Side-chain changes in a minibinder against a Pseudomonas HIT domain-containing protein

The starting design is a 73-residue minibinder that lays two helices against a HIT domain-containing protein from Pseudomonas, mostly along a stretch of strand and the adjoining loops. All structures here are models, and every effect on binding is predicted from them rather than measured.

Target sequence: MATFPGVKSVRSVSCRAHSGAHACVQVMRHANPSILPVSQHPATDRAGAFTWQSGVFIVFVLDSRLQQDTLAIGDFPLCRLLLSNDSHYPWFILVPRRADISEVFQLSAADQSQLWQETSTLAKVLKEVFDADKINIAALGNVVSQLHMHVIVRKRDDAAWPAPVWGKHAASAYTGEQFSAICRQLKSVLTNDFRFEEDQS

Starting binder sequence: MKTKQERLFELQKVINKLSEELTEALVKAEEALIEAGASDEELEAFYDAADEIKEKFKENVMKAMEEIENSKN

Predicted structure:
């Protein structure tokens, strides 16, 4: 994953001509929310640390039903990537790591654009990796209100074609080896701004 | 009875709201100090204190969430 740019030491308020190194130190720009774009919903950095002037400390927690019903693969810059635990379909789910978001329009314009870029990138990768006939993309969330995007590999001979995959079968869980194989396939093609989950979940 | 994940999910809502409110309060305090004519030294002391408050808040939040994750329920 690309290094997330942290707080820029942008402008000194006014660097006085004291003799002092401390006088020219980072008496930095004000932490006015309107001039600190990271103060809105910063992505979690790797250390989870923010200075008072870099933004708001935010904790992201995945909805329990999504966690229970999926296998975690890793993270794009904005979204957590999950695999729905139903081996009938390669069925992926992207969850923007933002708190209190249930609808796309609640995301900032930049995050909406980023969500679509990550969704489109994933869809393209999946079409190639799984030799799909189509990719289905949906934001259905009547049971789980936390915003999540479904990205589903479809083949003309899959178990539900041409119908949507919802409600056709009881889920059939992946084995550990099947899941590992999917992760290996994705490791060969996902970009370096994607971070795979550790070997635990 | 709520699961650990459900408890964490609800807790994050409160924590994130408190974090936003804390940050806004600190911005307003900074603005008030500037309007009152605070020196650069006084503002720097304020920034140091504010950073300490935010770090302590973060530490306490992470500890509380860890305790929930490690609980028997």
């Amino acid at each position: 994953m690309a290094t997330f740019p942290g707080v820029k030491s942008v402008r000194s308020v006014s660097c006085r001509a004291h003799s002092g190194a401390h006088a020219c130190v980072q008496v930095m720009r004000h932490a006015n929310p309107s001039i600190l774009p990271v103060s809105q919903h910063p992505a979690t950095d790797r250390a989870g640390a923010f200075t008072w002037q870099s933004g708001v400390f935010i904790v992201f927690v995945l909805d329990s039903r999504l966690q229970q019903d999926t296998l975690a693969i890793g993270d794009f810059p904005l979204c957590r990537l999950l695999l729905s635990n139903d081996s009938h379909y390669p069925w992926f789910i992207l969850v923007p790591r933002r708190a209190d978001i249930s609808e796309v329009f609640q995301l900032s314009a930049a995050d909406q654009s980023q969500l679509w870029q990550e969704t489109s990138t994933l869809a393209k990768v999946l079409k190639e990796v799984f030799d799909a006939d189509k990719i289905n993309i949906a934001a259905l969330g009547n049971v789980v209100s936390q915003l999540h995007m479904h990205v589903i590999v479809r083949k003309r001979d899959d178990a539900a074609w041409p119908a949507p995959v919802w409600g056709k079968h009881a889920a059939s869980a992946y084995t550990g080896e099947q899941f590992s194989a999917i992760c290996r396939q994705l490791k060969s093609v996902l970009t370096n701004d994607f971070r795979f989950e550790e070997d635990q979940s | 009875m709520k699961t650990k994940q459900e408890r964490l999910f609800e807790l994050q809502k409160v924590i994130n709201k408190l974090s936003e409110e804390l940050t806004e309060a600190l911005v307003k305090a900074e603005e008030a100090l500037i309007e009152a004519g605070a020196s650069d030294e006084e503002l720097e002391a304020f920034y140091d204190a504010a950073d300490e408050i935010k770090e302590k808040f973060k530490e306490n939040v992470m500890k509380a969430m860890e305790e929930i994750e490690n609980s028997k329920n």

The binder's first helix follows the target's main chain, with Gln5, Gln12, Asn16 and Ser19 hydrogen bonding to the backbone of target Leu62, Val61, Val59 and Phe57, respectively. On the same helix, Phe9 lies against target Val61 and Asp63, and Thr23 against target Val56. The second helix supplies mostly nonpolar contacts, covering target Trp52, Phe57 and Val59. Each trial is compared with the reference, meaning the best design so far, which at first is this one.

The first trial puts leucine in place of binder Ser19, and it underperforms the reference in silico by a wide margin. The serine rests on target Phe57 and hydrogen bonds to its backbone. Leucine is bulkier and its side chain cannot make that bond, either of which could matter, but the variant has no reliable pose to inspect.

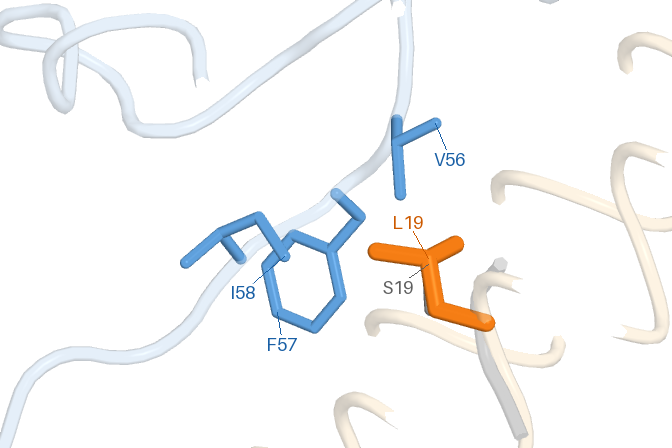
Leucine in place of binder Ser19, laid onto the earlier pose near target Val56, Phe57 and Ile58, with the old side chain gray, the new one orange and target residues blue. Here and below, any dashes link polar atoms that lie close in one sampled model; the text goes by what most predictions agree on, which may be fewer bonds.

Tyrosine in place of binder Gln12 also underperforms in silico. The glutamine touches target Val61 and bonds to its backbone, whereas the tyrosine variant cannot be placed with any certainty. A large, rigid ring may be hard to fit so near the target's main chain.

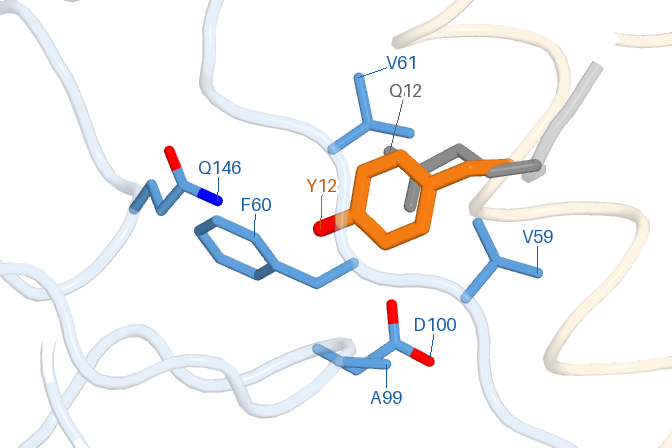
Tyrosine in place of binder Gln12, with target Val59, Phe60, Val61, Ala99, Asp100 and Gln146.

With arginine in place of binder Glu30, the design comes out level with the reference. The glutamate only grazes target Trp52, while the arginine reaches target Ile35 in a shifted pose. Binder Tyr47 also meets target Arg29, and binder Met62 and Met65 meet target Phe50. These additions bring no predicted advantage, and the change is not kept.

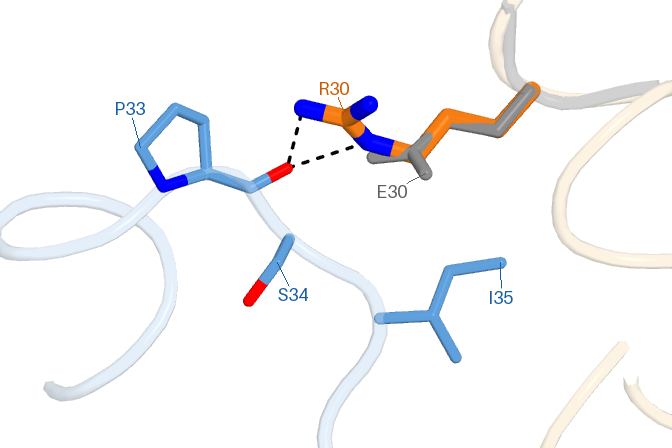
Arginine in place of binder Glu30 near target Pro33, Ser34 and Ile35, with the old binder laid onto the new pose.

Tyrosine in place of binder Phe9 makes little difference in silico. Although the pose differs, either ring lies against target Val61 and Asp63, which suggests that the aromatic surface does the work and the hydroxyl is merely tolerated. Phenylalanine stays.

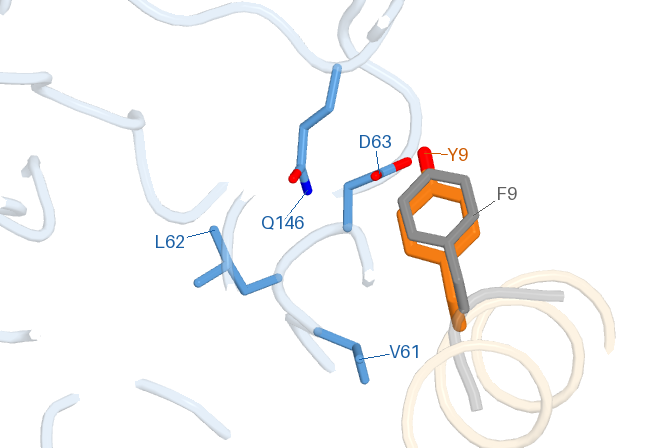
Tyrosine in place of binder Phe9, beside target Val61, Leu62, Asp63 and Gln146.

Alanine in place of binder Gln12 outperforms the reference in silico by a large margin. The hydrogen bond to the backbone of target Val61 is gone, and the binder takes a different pose, with the alanine methyl against both target Val59 and Val61. Taken with the tyrosine result, this suggests that a small nonpolar group lets the helix settle onto the two valines, a fit worth more than the lost bond. The Ala12 design becomes the reference.

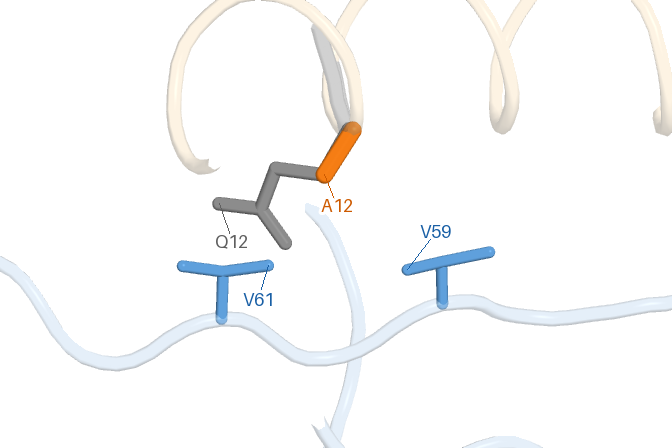
Alanine in place of binder Gln12 near target Val59 and Val61, with the old binder laid onto the new pose.

The next trial, leucine in place of binder Glu55, roughly matches this reference. The pose moves, but neither side chain keeps a consistent contact with the target, so the added hydrophobic surface presumably has nothing to cover. The change is dropped.

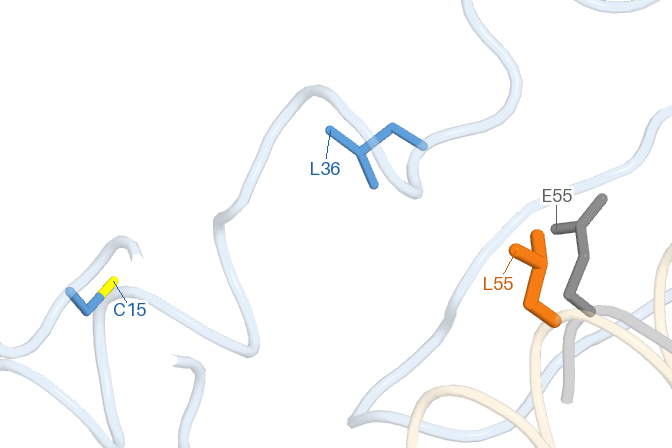
Leucine in place of binder Glu55, with target Cys15 and Leu36.

Valine in place of binder Asn16 underperforms heavily in silico. In the reference, the asparagine hydrogen bonds to the backbone of target Val59 and nestles against that residue and target Ala99. Valine has no amide to offer, and its branched shape is less comfortable in a helix. Both are plausible causes, though the modelling yields no dependable pose for the variant.

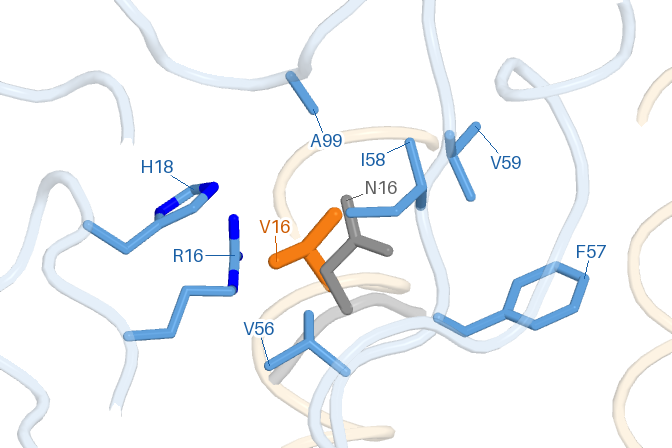
Valine in place of binder Asn16, among target residues including Val56, Phe57, Ile58, Val59 and Ala99.

On the second helix, valine in place of binder Phe57 also greatly underperforms in silico. The binder's ring normally sits against the target's own Phe57, and the shorter valine holds no lasting contact. As the pose shifts, binder Met65 trades target Phe50 for Val59, and binder Asn16 picks up target Ile58. Losing the aromatic pairing is the likely cost.

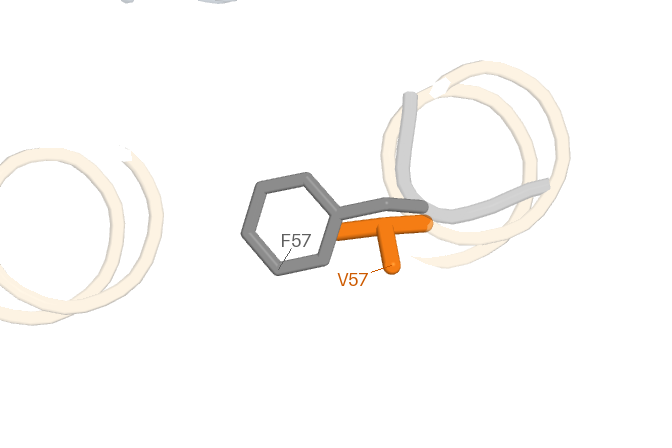
Valine in place of binder Phe57, with the old binder laid onto the new pose and no target residue near enough to draw.

Glycine in place of binder Lys54 underperforms the reference in silico. The lysine lies against target Trp52, a natural partner for its long, positively charged side chain, and glycine loses that contact while possibly loosening the helix. The adjusted pose also takes binder Met65 off target Phe50 and brings binder Glu20 near target Asp100, where like charges may repel.

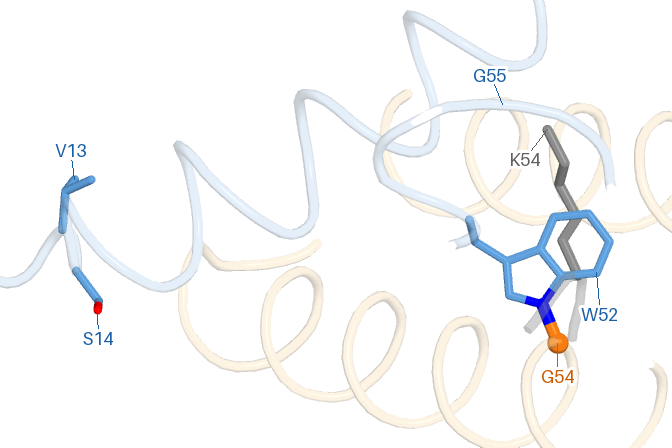
Glycine in place of binder Lys54, with target Val13, Ser14, Trp52 and Gly55.

Phenylalanine in place of the same Lys54 underperforms in silico too. One might expect the ring to stack on target Trp52, but it meets target Ala31 instead. Binder Lys58 also leaves the tryptophan, and binder Asn16 exchanges its packing against target Val59 and Ala99 for Ile58. Since neither removing the side chain nor making it aromatic helps, lysine's flexible reach, and perhaps its charge, seem to suit this spot. Lys54 is retained.

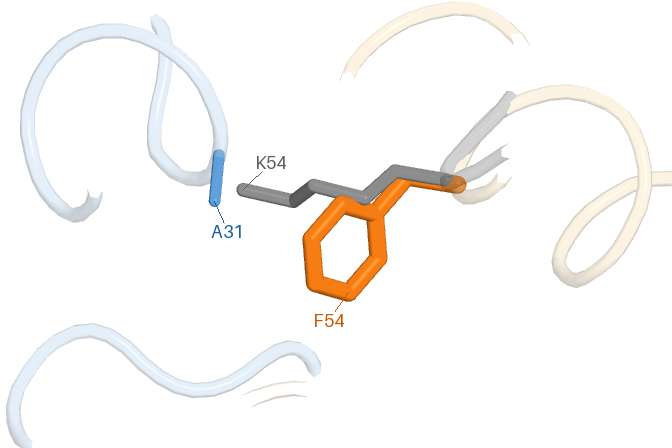
Phenylalanine in place of binder Lys54 near target Ala31, with the old binder laid onto the new pose.

With glutamine in place of binder Phe9, the design underperforms in silico. The reference ring spans target Val61, Leu62 and Asp63. Glutamine loses the leucine contact but hydrogen bonds to both the backbone and side chain of target Ser64. Elsewhere, binder Lys58 comes off target Trp52, and binder Glu20 approaches the similarly charged target Asp100. The new bonds apparently do not repay the loss of a broad ring, consistent with the earlier tolerance of tyrosine.

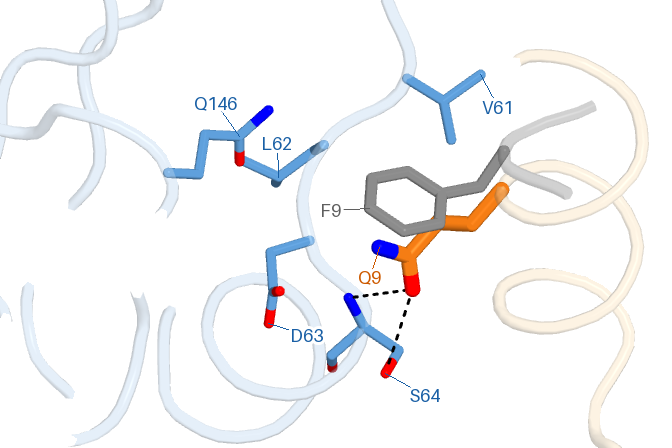
Glutamine in place of binder Phe9, with target Val61, Leu62, Asp63, Ser64 and Gln146.

Aspartate in place of binder Glu44 leaves the computed result about where it was. Neither acid engages the target consistently. A salt bridge appears between binder Asp40 and target Arg29 as the pose shifts, without evident benefit, and the reference stands.

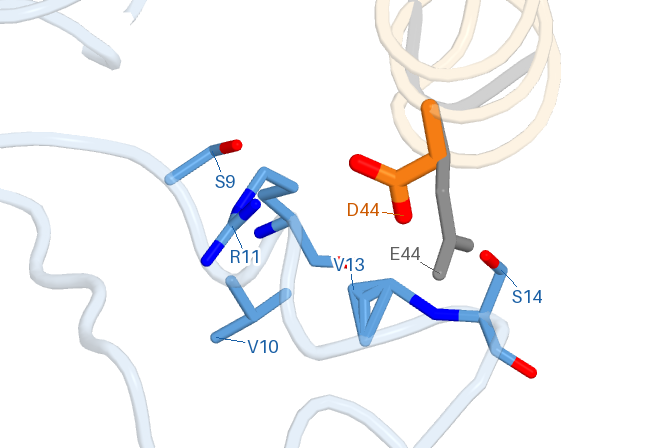
Aspartate in place of binder Glu44 near target Ser9, Val10, Arg11, Val13 and Ser14, with the old binder laid onto the new pose.

Leucine in place of binder Asn16 underperforms by a long way in silico. The backbone bond to target Val59 disappears, and the leucine settles against target Val56 and Asp100. Contacts rearrange along the helix: binder Ser19 and Glu20 now touch target Val56, binder Thr23 leaves it, and binder Ala12 loses target Val61. Leucine forms helices readily, so the missing amide looks like the problem it shares with valine.

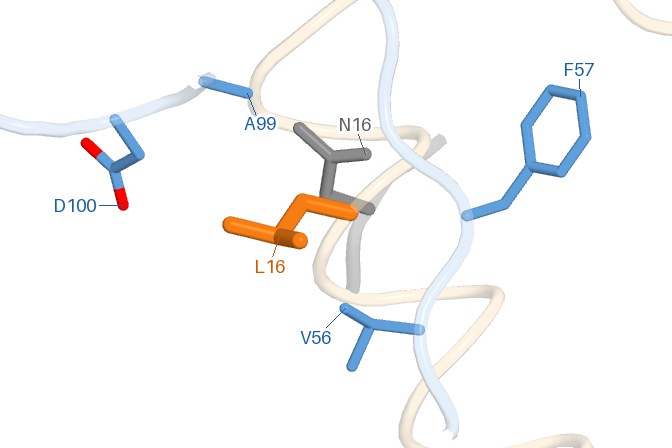
Leucine in place of binder Asn16 near target Val56, Phe57, Ala99 and Asp100, with the old binder laid onto the new pose.

A trial of leucine in place of binder Met62 underperforms in silico. Both side chains touch target Phe50, so the local contact does not explain the result. The branched leucine may seat the binder differently, since binder Gln5 loses its hydrogen bond to target Gln67 and binder Asn16 its packing against target Val59 and Ala99. Methionine stays.

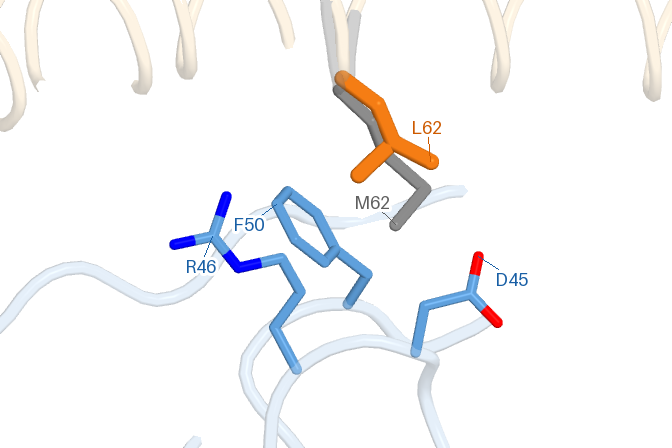
Leucine in place of binder Met62 near target Asp45, Arg46 and Phe50, with the old binder laid onto the new pose.

Histidine in place of binder Thr23 outperforms the reference in silico. Threonine simply leans on target Val56. With a shift in pose, histidine keeps that contact, covers target Gly55 and hydrogen bonds to its backbone. Glycine leaves the main chain accessible, and the polar ring probably helps by extending the first helix's row of backbone bonds. The design carrying Ala12 and His23 becomes the reference.

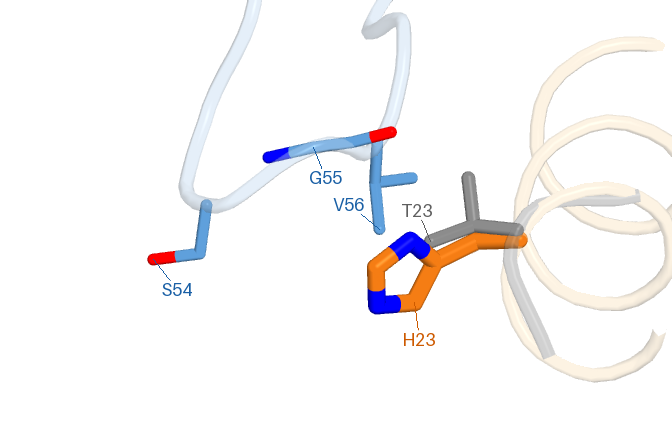
Histidine in place of binder Thr23 near target Ser54, Gly55 and Val56, with the old binder laid onto the new pose.

Glutamate in place of binder Asp40 performs on a par with it in silico. The aspartate has no regular partner on the target, and the longer glutamate only brushes target Val7. In the shifted pose, binder His23 and Val27 touch target Val10 and binder Glu30 touches target Ser9, but these contacts seem to add little. The change is not carried forward.

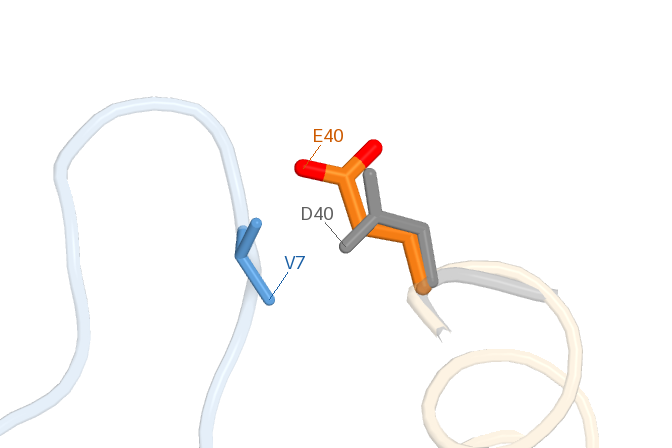
Glutamate in place of binder Asp40 near target Val7, with the old binder laid onto the new pose.

Arginine in place of binder Asn16 underperforms sharply in silico. It lies against target Val56 and forms a salt bridge with target Asp100, but gives up the backbone bond to target Val59. The pose shifts, separating binder Phe9 from target Asp63 and binder Ala12 from target Val61, and breaking the bond from binder His23 to target Gly55. The asparagine appears to hold the helix in register, a job the salt bridge does not take over.

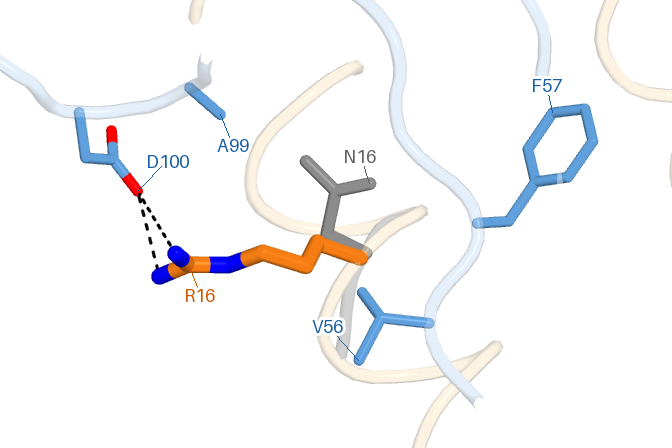
Arginine in place of binder Asn16 near target Val56, Phe57, Ala99 and Asp100, with the old binder laid onto the new pose.

The best design overall has alanine in place of Gln12 and histidine in place of Thr23. It far outperforms the starting design in silico, and its interface is modelled with confidence.

Final binder sequence: MKTKQERLFELAKVINKLSEELHEALVKAEEALIEAGASDEELEAFYDAADEIKEKFKENVMKAMEEIENSKN

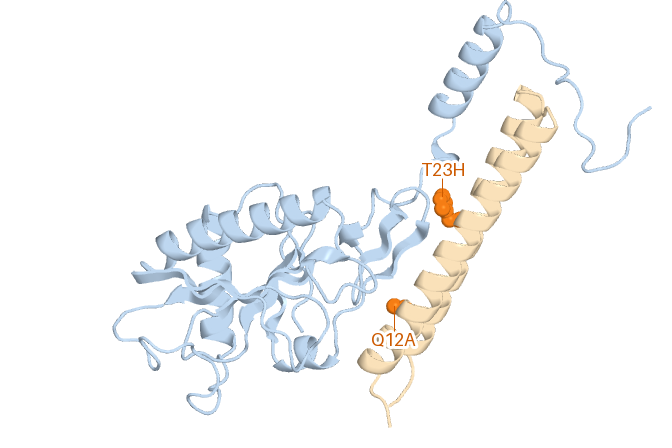
The whole final complex, with the target pale blue, the binder pale orange and the side chains of binder Ala12 and His23 as orange spheres.

Against this target, the predictions favor a first helix whose polar side chains match the target's backbone: binder Gln5 to target Leu62, Asn16 to Val59, Ser19 to Phe57 and His23 to Gly55. The case for asparagine at binder position 16 is the strongest, since valine, leucine and arginine all carry large predicted costs. Between these bonds, the models prefer a small nonpolar residue at binder position 12, against target Val59 and Val61, and an aromatic ring at position 9, over target Val61 to Asp63.

On the second helix, the predictions favor phenylalanine at binder position 57 against target Phe57, lysine at 54 beside target Trp52, and methionine at 62 on target Phe50. Binder Lys58, Val61 and Met65 complete that face, though, like Gln5, they are not varied here. The things to avoid are a bulky residue at binder position 12, loss of the backbone bonds at 16 or 19, and loss of the rings at 9 or 57. The changes tried at peripheral binder positions 30, 40, 44 and 55 make little computed difference, and a new hydrogen bond or salt bridge is not expected to strengthen binding if it displaces the central contacts.